Edits to a minibinder against a DUF6301 family protein

The target, a DUF6301 family protein from Thermomonosporaceae: MTNLKSMPYSEIIALVTDFHDLQWSWNPEEVDQLVARFGWTVEARRRRGMRLNTGFGMASGDIRFHRLERVGEISTRVSSSVAGETEDERAWLQDIFFQAVSAAESVLGEPTERRPGESRQVRWRAENTTIAVSWLSVVVKLSIFTNEYIDEHDEAVRLGL

The starting minibinder: VSPERLRDLRIIALGWRRNQLIDRAYAKQRRNAAFEAGLQRLLDADDDDDDFNFDAFYDAFFA

Predicted structure:
Amino acid sequence: MTNLKSMPYSEIIALVTDFHDLQWSWNPEEVDQLVARFGWTVEARRRRGMRLNTGFGMASGDIRFHRLERVGEISTRVSSSVAGETEDERAWLQDIFFQAVSAAESVLGEPTERRPGESRQVRWRAENTTIAVSWLSVVVKLSIFTNEYIDEHDEAVRLGL
Amino acid sequence: VSPERLRDLRIIALGWRRNQLIDRAYAKQRRNAAFEAGLQRLLDADDDDDDFNFDAFYDAFFA
């Protein structure tokens, strides 16, 4: 993969702001309106979620339903996916991750949690939702979760599921 | 933990694992029919399909 594309800093700020200010039902029936507002397209619909294109290619975004009743997660890549086969690619991903974290900090203030390791994540937990920037080895993503959903994900990880 | 709750938690974990593998496959994408078919099968897999071994499939098609 030779195309290194990332969301500009100002667009990350705008998207984080939109996530932070989101006054929304979290109702699966209202997803299409939200997706259209962000300028994204739906590629596929599944029982437990939706695959999106958010400007970073096929499957660059994801909507996941929680217990078939609510939306639990909205995620988008903010970088192209790269295999990290060269030091330049790895350094580029690292730079994009820290840039996205910086953009999110400018809107949200200090993170509430930093999760270290090979898959790094920085979280801003609020009363009902958590915004996160994630470095998932080959890609950087921006996400918003309901707190119930992300807490259940964390429990699944702790249980080795 | 009830069996129903355990299944709910497992569905979340499987979905995240599936998406992780999709991202890795996409990063390695090559322009040939076998690779593209493997990627499409991974994209089409159901999030709650307990019989689909995502890791074994990834290793067979993308490793």

All structures and outcomes described here were predicted by computation, and none was checked by experiment.

1. Q29K+D46E altered two binder loop residues that had no steady contact with the target. The variant scored above the starting design and became the parent sequence. K29 grazed target E89, E46 lay near target R46, R47 and R48, and binder Y26 gained packing and a hydrogen bond with target M58. Complementary charges may have helped at either edited site.

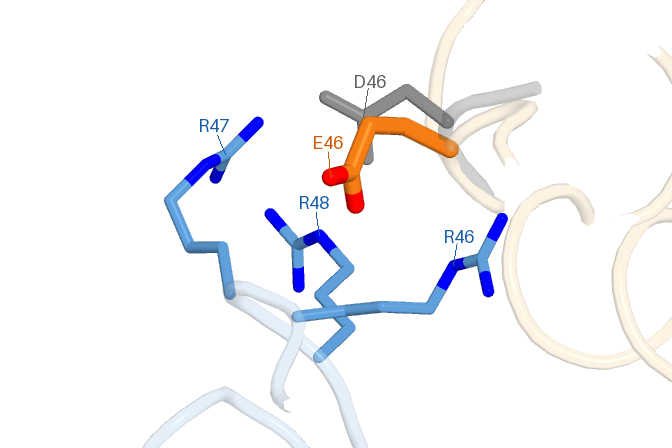
D46E beside target R46, R47 and R48, with the old side chain gray, the new one orange and target residues blue. In every panel, a dashed line is a polar contact in that particular model; only those that persist from model to model count as bonds in the text.

2. In R10W+W16Y+L43W, R10 had brushed target L161 and L43 had rested on target R51 and M58. W16 had nestled among target R64, F145, Y149, I150 and H153, hydrogen bonding to E73 and Y149. The result scored below the parent sequence. W10 met target L161 and W43 met target R51 and A59, but Y16 kept only target H153. Loss of the aromatic anchor was a likely cost.

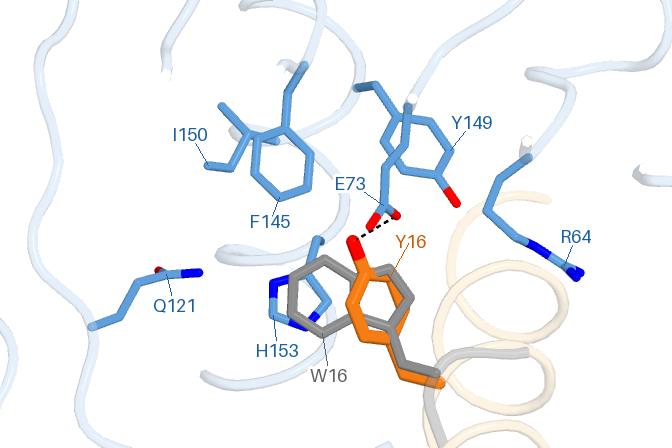
W16Y with target R64, E73, F145, Y149, I150 and H153.

3. I11V+G15R+L43K replaced I11, which lay against target R48 and made a backbone hydrogen bond to R64; G15, which skimmed target R64; and L43, on target R51 and M58. It scored far below the parent sequence. No reliable pose emerged to explain this, although the added positive charges may have been repelled by the target's arginines.

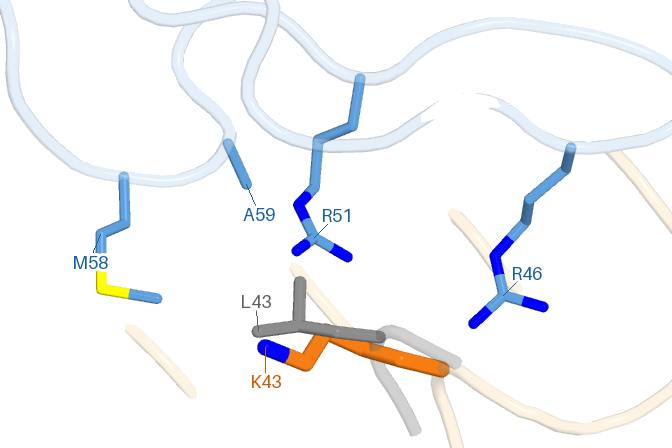
L43K with target R46, R51, M58 and A59.

4. Before Y26T+A27I+D48N, Y26 touched target M58 and R77, A27 sat against target S81, V82, A83 and V138, and D48 formed salt bridges with target R47 and R48. The combination scored below the parent sequence. I27 kept the same partners, whereas T26 lost contact and N48 only grazed target R47, suggesting that the shorter side chain or the missing charge was responsible.

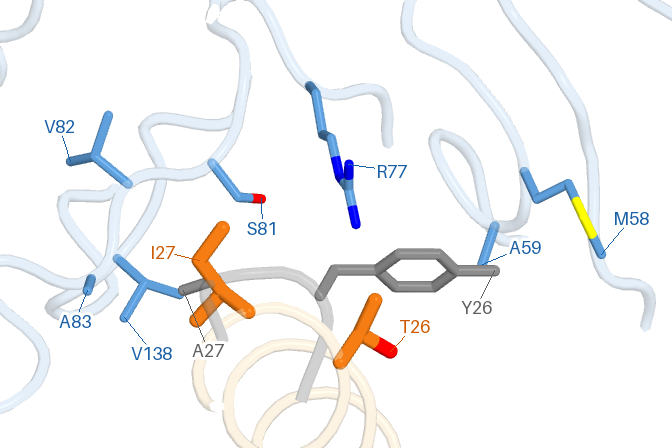
Y26T+A27I with target M58, R77, S81, V82, A83 and V138.

5. D23V+A45Q changed D23, which paired with target R77 and K141 and touched V139, and A45, at the edge of target R46. This design scored far below the parent sequence. Q45 made a backbone hydrogen bond to target R46, but V23 retained only target V139. Leaving two basic groups without their acidic partner probably did the damage.

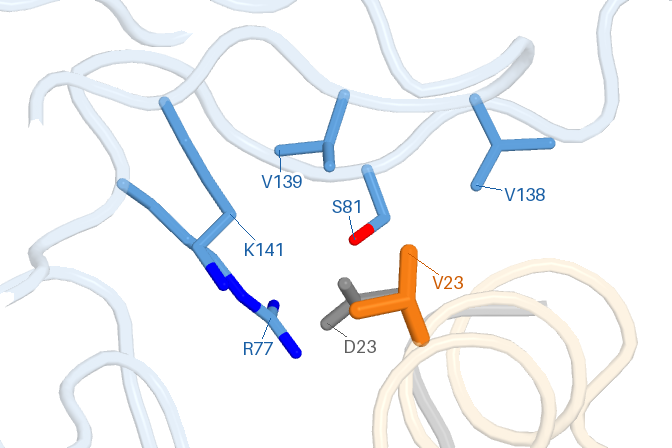
D23V with target R77, V139 and K141.

6. R5M+A27E replaced R5, salt-bridged to target E152 and E155 but close to the like-charged R67, and A27, beside target S81 to A83 and V138. It scored about level with the parent sequence, which was retained. M5 made only glancing contacts, and E27 hydrogen bonded to target S81. That bond and the relief from repulsion may have offset the lost bridges.

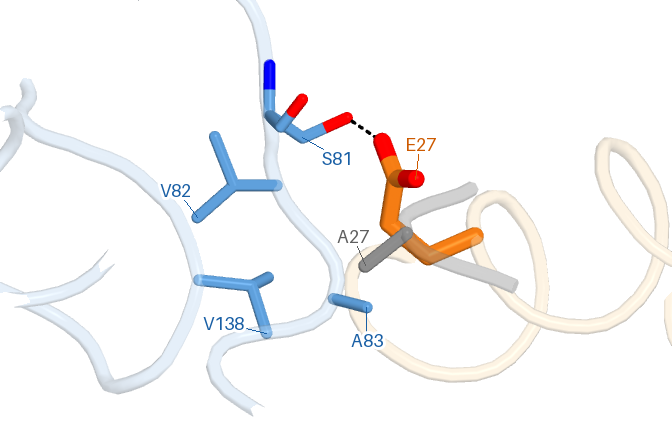
A27E with target S81, V82, A83 and V138.

7. In I12N+R18L+D48N, I12 had lain against target Y149, E152 and H153, R18 near target R46, and D48 against target R47 and R48. The three edits together scored far below the parent sequence. N12 hydrogen bonded to target H153 but left E152, L18 skimmed target R46, and N48 lost the salt bridges. A polar group in a hydrophobic contact plausibly compounded the loss of charge.

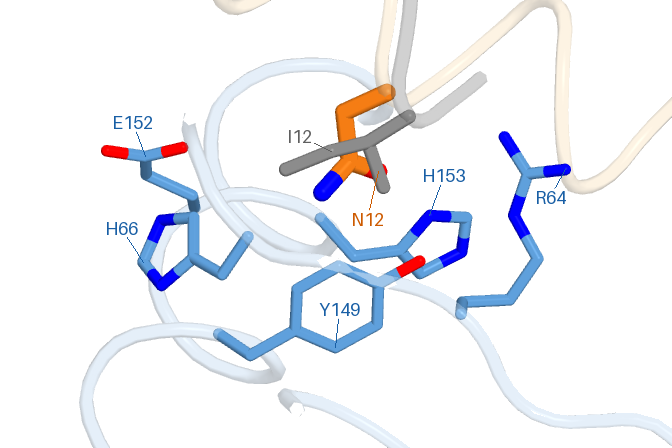
I12N with target Y149, E152 and H153.

8. I22Y+Y26I exchanged I22, in light contact with target A59 and R77, and Y26, which touched target M58 and R77 and hydrogen bonded to the M58 backbone. The swap scored below the parent sequence. Y22 settled on target A59 and I26 on target S81, while binder I11 and I12 lost their backbone bonds to target R64. The helix may have shifted, though neither edit was isolated.

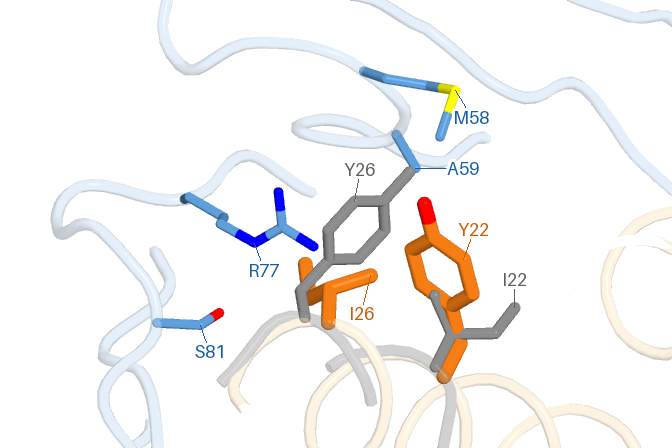
I22Y+Y26I with target M58, A59, R77 and S81.

9. L9H+I11W+A45D altered L9, seated among target E152, E155, A156 and L161; I11, on target R48; and A45, near target R46. The variant scored far below the parent sequence. H9 lost target L161, W11 stayed on target R48, and D45 remained peripheral. The backbone bonds to target R64 disappeared, perhaps because the bulky indole or the polar histidine unseated the helix.

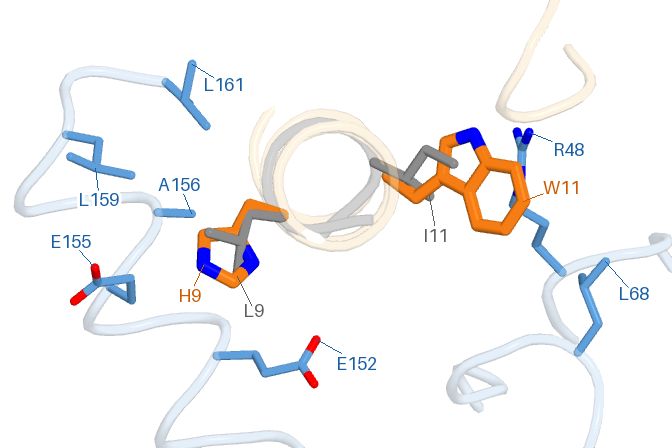
L9H+I11W with target R48, E152, E155, A156 and L161.

10. L9F+R24N changed the same leucine along with R24, which leaned on target V138. Scoring roughly even with the parent sequence, it was not carried forward. F9 held target E152, E155 and A156 but not L161, and N24 merely brushed target S137 and V138. Both positions appeared to tolerate some loss of packing.

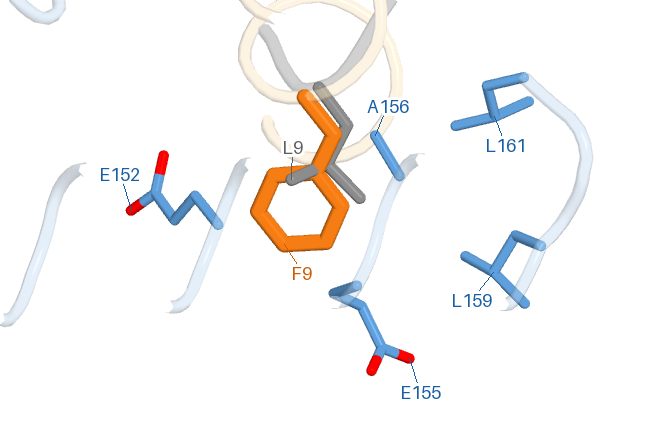
L9F with target E152, E155, A156 and L161.

11. R5D+Y26I reversed the charge of R5, near target R67, E152 and E155, and removed the ring that touched target M58 and R77. The pair scored above the parent sequence and took its place. D5 formed a salt bridge with target R67, while I26 and binder L39 both packed against target M58. Turning repulsion into attraction was a plausible benefit, but the contributions of the two edits could not be separated.

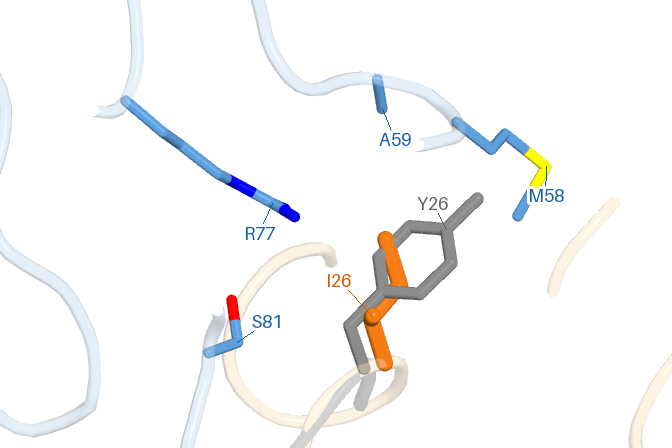
Y26I with target M58, A59, R77 and S81.

12. I12T+G15Q replaced I12, on target Y149, E152 and H153, and G15, just within reach of target R64. It scored far below the parent sequence. T12 lost target E152; Q15 pressed on target R64 and hydrogen bonded to Y149; binder W16 lost target R64 and I150. Poorer packing at position 12 or crowding at 15 could account for the drop.

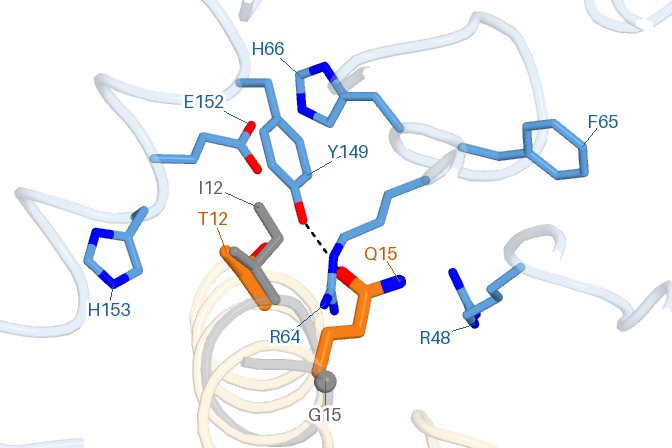
I12T+G15Q with target R64, Y149, E152 and H153.

13. R24K+L39A shortened side chains that touched target V138 and M58, respectively. The result scored below the parent sequence. K24 still reached target V138, but A39 had no steady partner, so reduced hydrophobic cover of target M58 seemed the likelier cause.

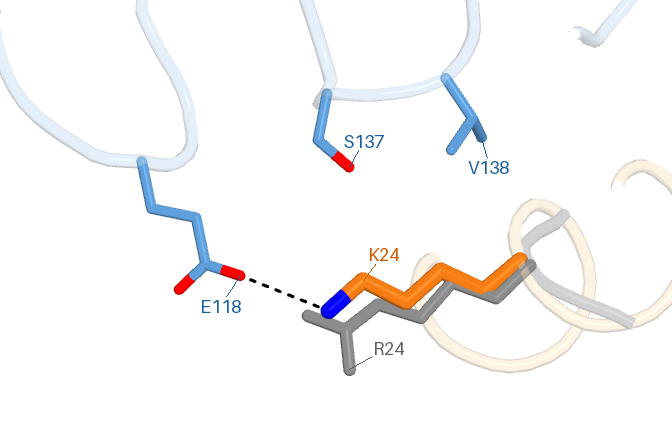
R24K with target E118, S137 and V138.

14. Before E46D+D47G, E46 lay along target R46 and R47, and D47 formed salt bridges with target R46 and R64. The edited design scored below the parent sequence. D46 hydrogen bonded to the backbone of target R47 and R48, but G47 made no lasting contact. The lost charge pairs, and perhaps glycine's flexibility, apparently outweighed the added bond.

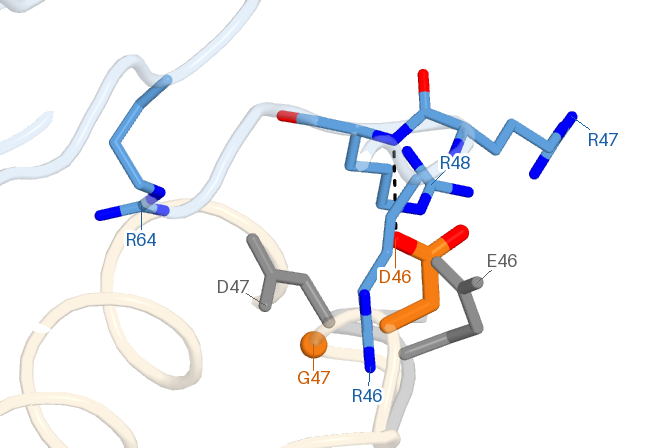
E46D+D47G with target R46, R47, R48 and R64.

15. I12E+W16F+L43A changed two residues that shared target Y149 and H153, plus the leucine on target R51 and M58. This set scored far below the parent sequence. The binder could not be placed with confidence, leaving no contacts to interpret. An acid near target E152 and a much smaller side chain at position 43 were both suspects.

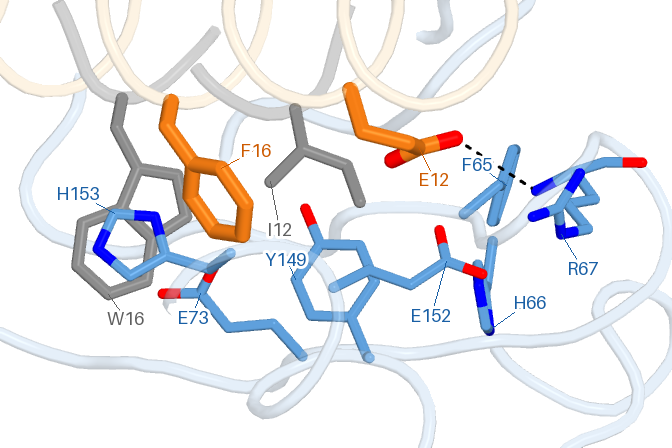
I12E+W16F with target E73, Y149, E152 and H153.

16. W16F+L43M replaced the indole bonded to target E73 and Y149, and the leucine against target R51 and M58. It scored on a par with the parent sequence, which stayed. F16 lost the hydrogen bonds but kept target R64, F145, Y149 and H153, and M43 kept the leucine's partners. Packing, largely lost with tyrosine in trial 2, seemed to matter more than those bonds.

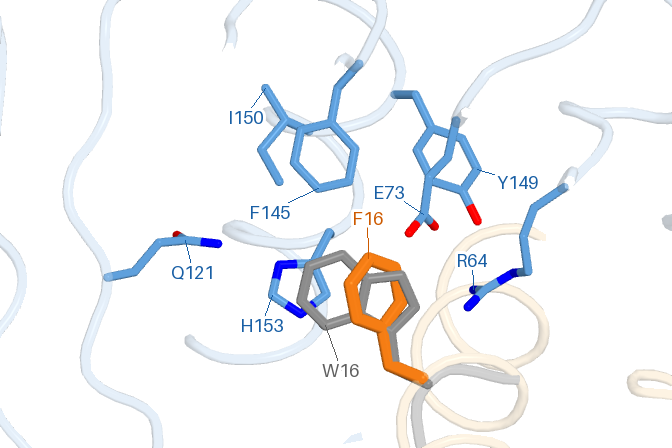
W16F with target R64, E73, F145, Y149 and H153.

17. In D8E+A13R+A45V, D8 had paired with target R67, A13 had skimmed target A156 and L161, and A45 had grazed target R46. The variant scored above the parent sequence and replaced it. E8 bridged to target R48 while still touching R67, R13 lay across target V157 and L161, and V45 stayed marginal. Longer reach at positions 8 and 13 probably helped, though no edit was tested alone.

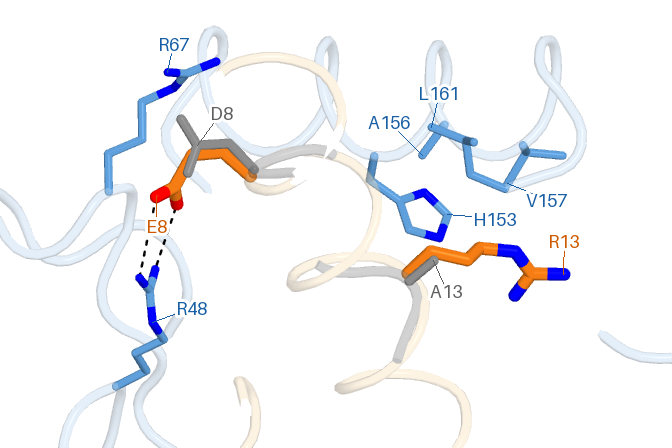
D8E+A13R with target R48, R67, V157 and L161.

18. R31W+E46Q+D48W replaced R31, which had no steady partner; E46, along target R46 and R47; and D48, salt-bridged to target R47 and R48. It scored far below the parent sequence. W31 found target M58, but Q46 and W48 both lost contact. Stripping two acids from the loop likely released it from the target's arginines.

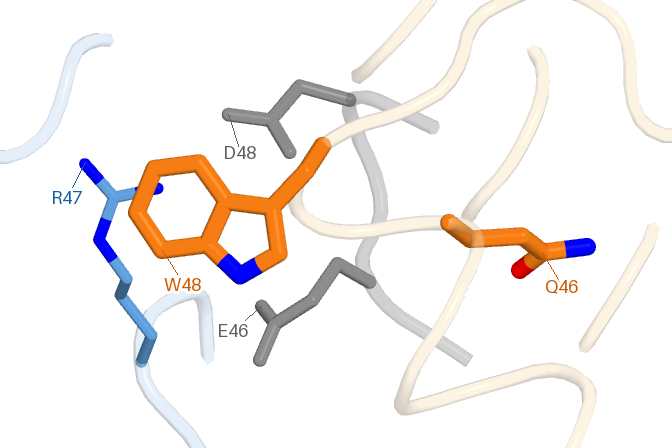
E46Q+D48W with target R47, the old binder laid onto the new pose.

The best design came from trial 17, carried R5D+D8E+A13R+Y26I+Q29K+A45V+D46E, and scored far above the start, with a confidently predicted interface.

Its sequence: VSPEDLRELRIIRLGWRRNQLIDRAIAKKRRNAAFEAGLQRLLDVEDDDDDFNFDAFYDAFFA

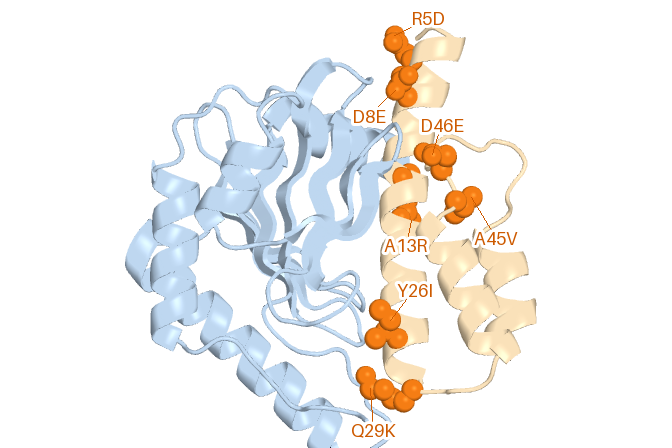
The final complex, with the target pale blue, the binder pale orange and side chains that differ from the start as orange spheres.

The predictions favored a binder that met this target's basic residues with acids: D23 for target R77 and K141, D5 and E8 for target R67 and R48, and the E46, D47 and D48 loop for target R46, R47, R48 and R64. They also favored hydrophobic packing, with binder I12 and a tryptophan or phenylalanine at 16 against target Y149 and H153, L9 and the long R13 side chain on target L161, and I26, L39 and L43 around target M58. Binder positions 9, 24 and 27 allowed some variation, and 43 accepted methionine. The changes to avoid, all inferred from combined edits, were removing the acids at 23, 47 or 48, making 12 polar, enlarging I11 or G15, and truncating L39 or L43.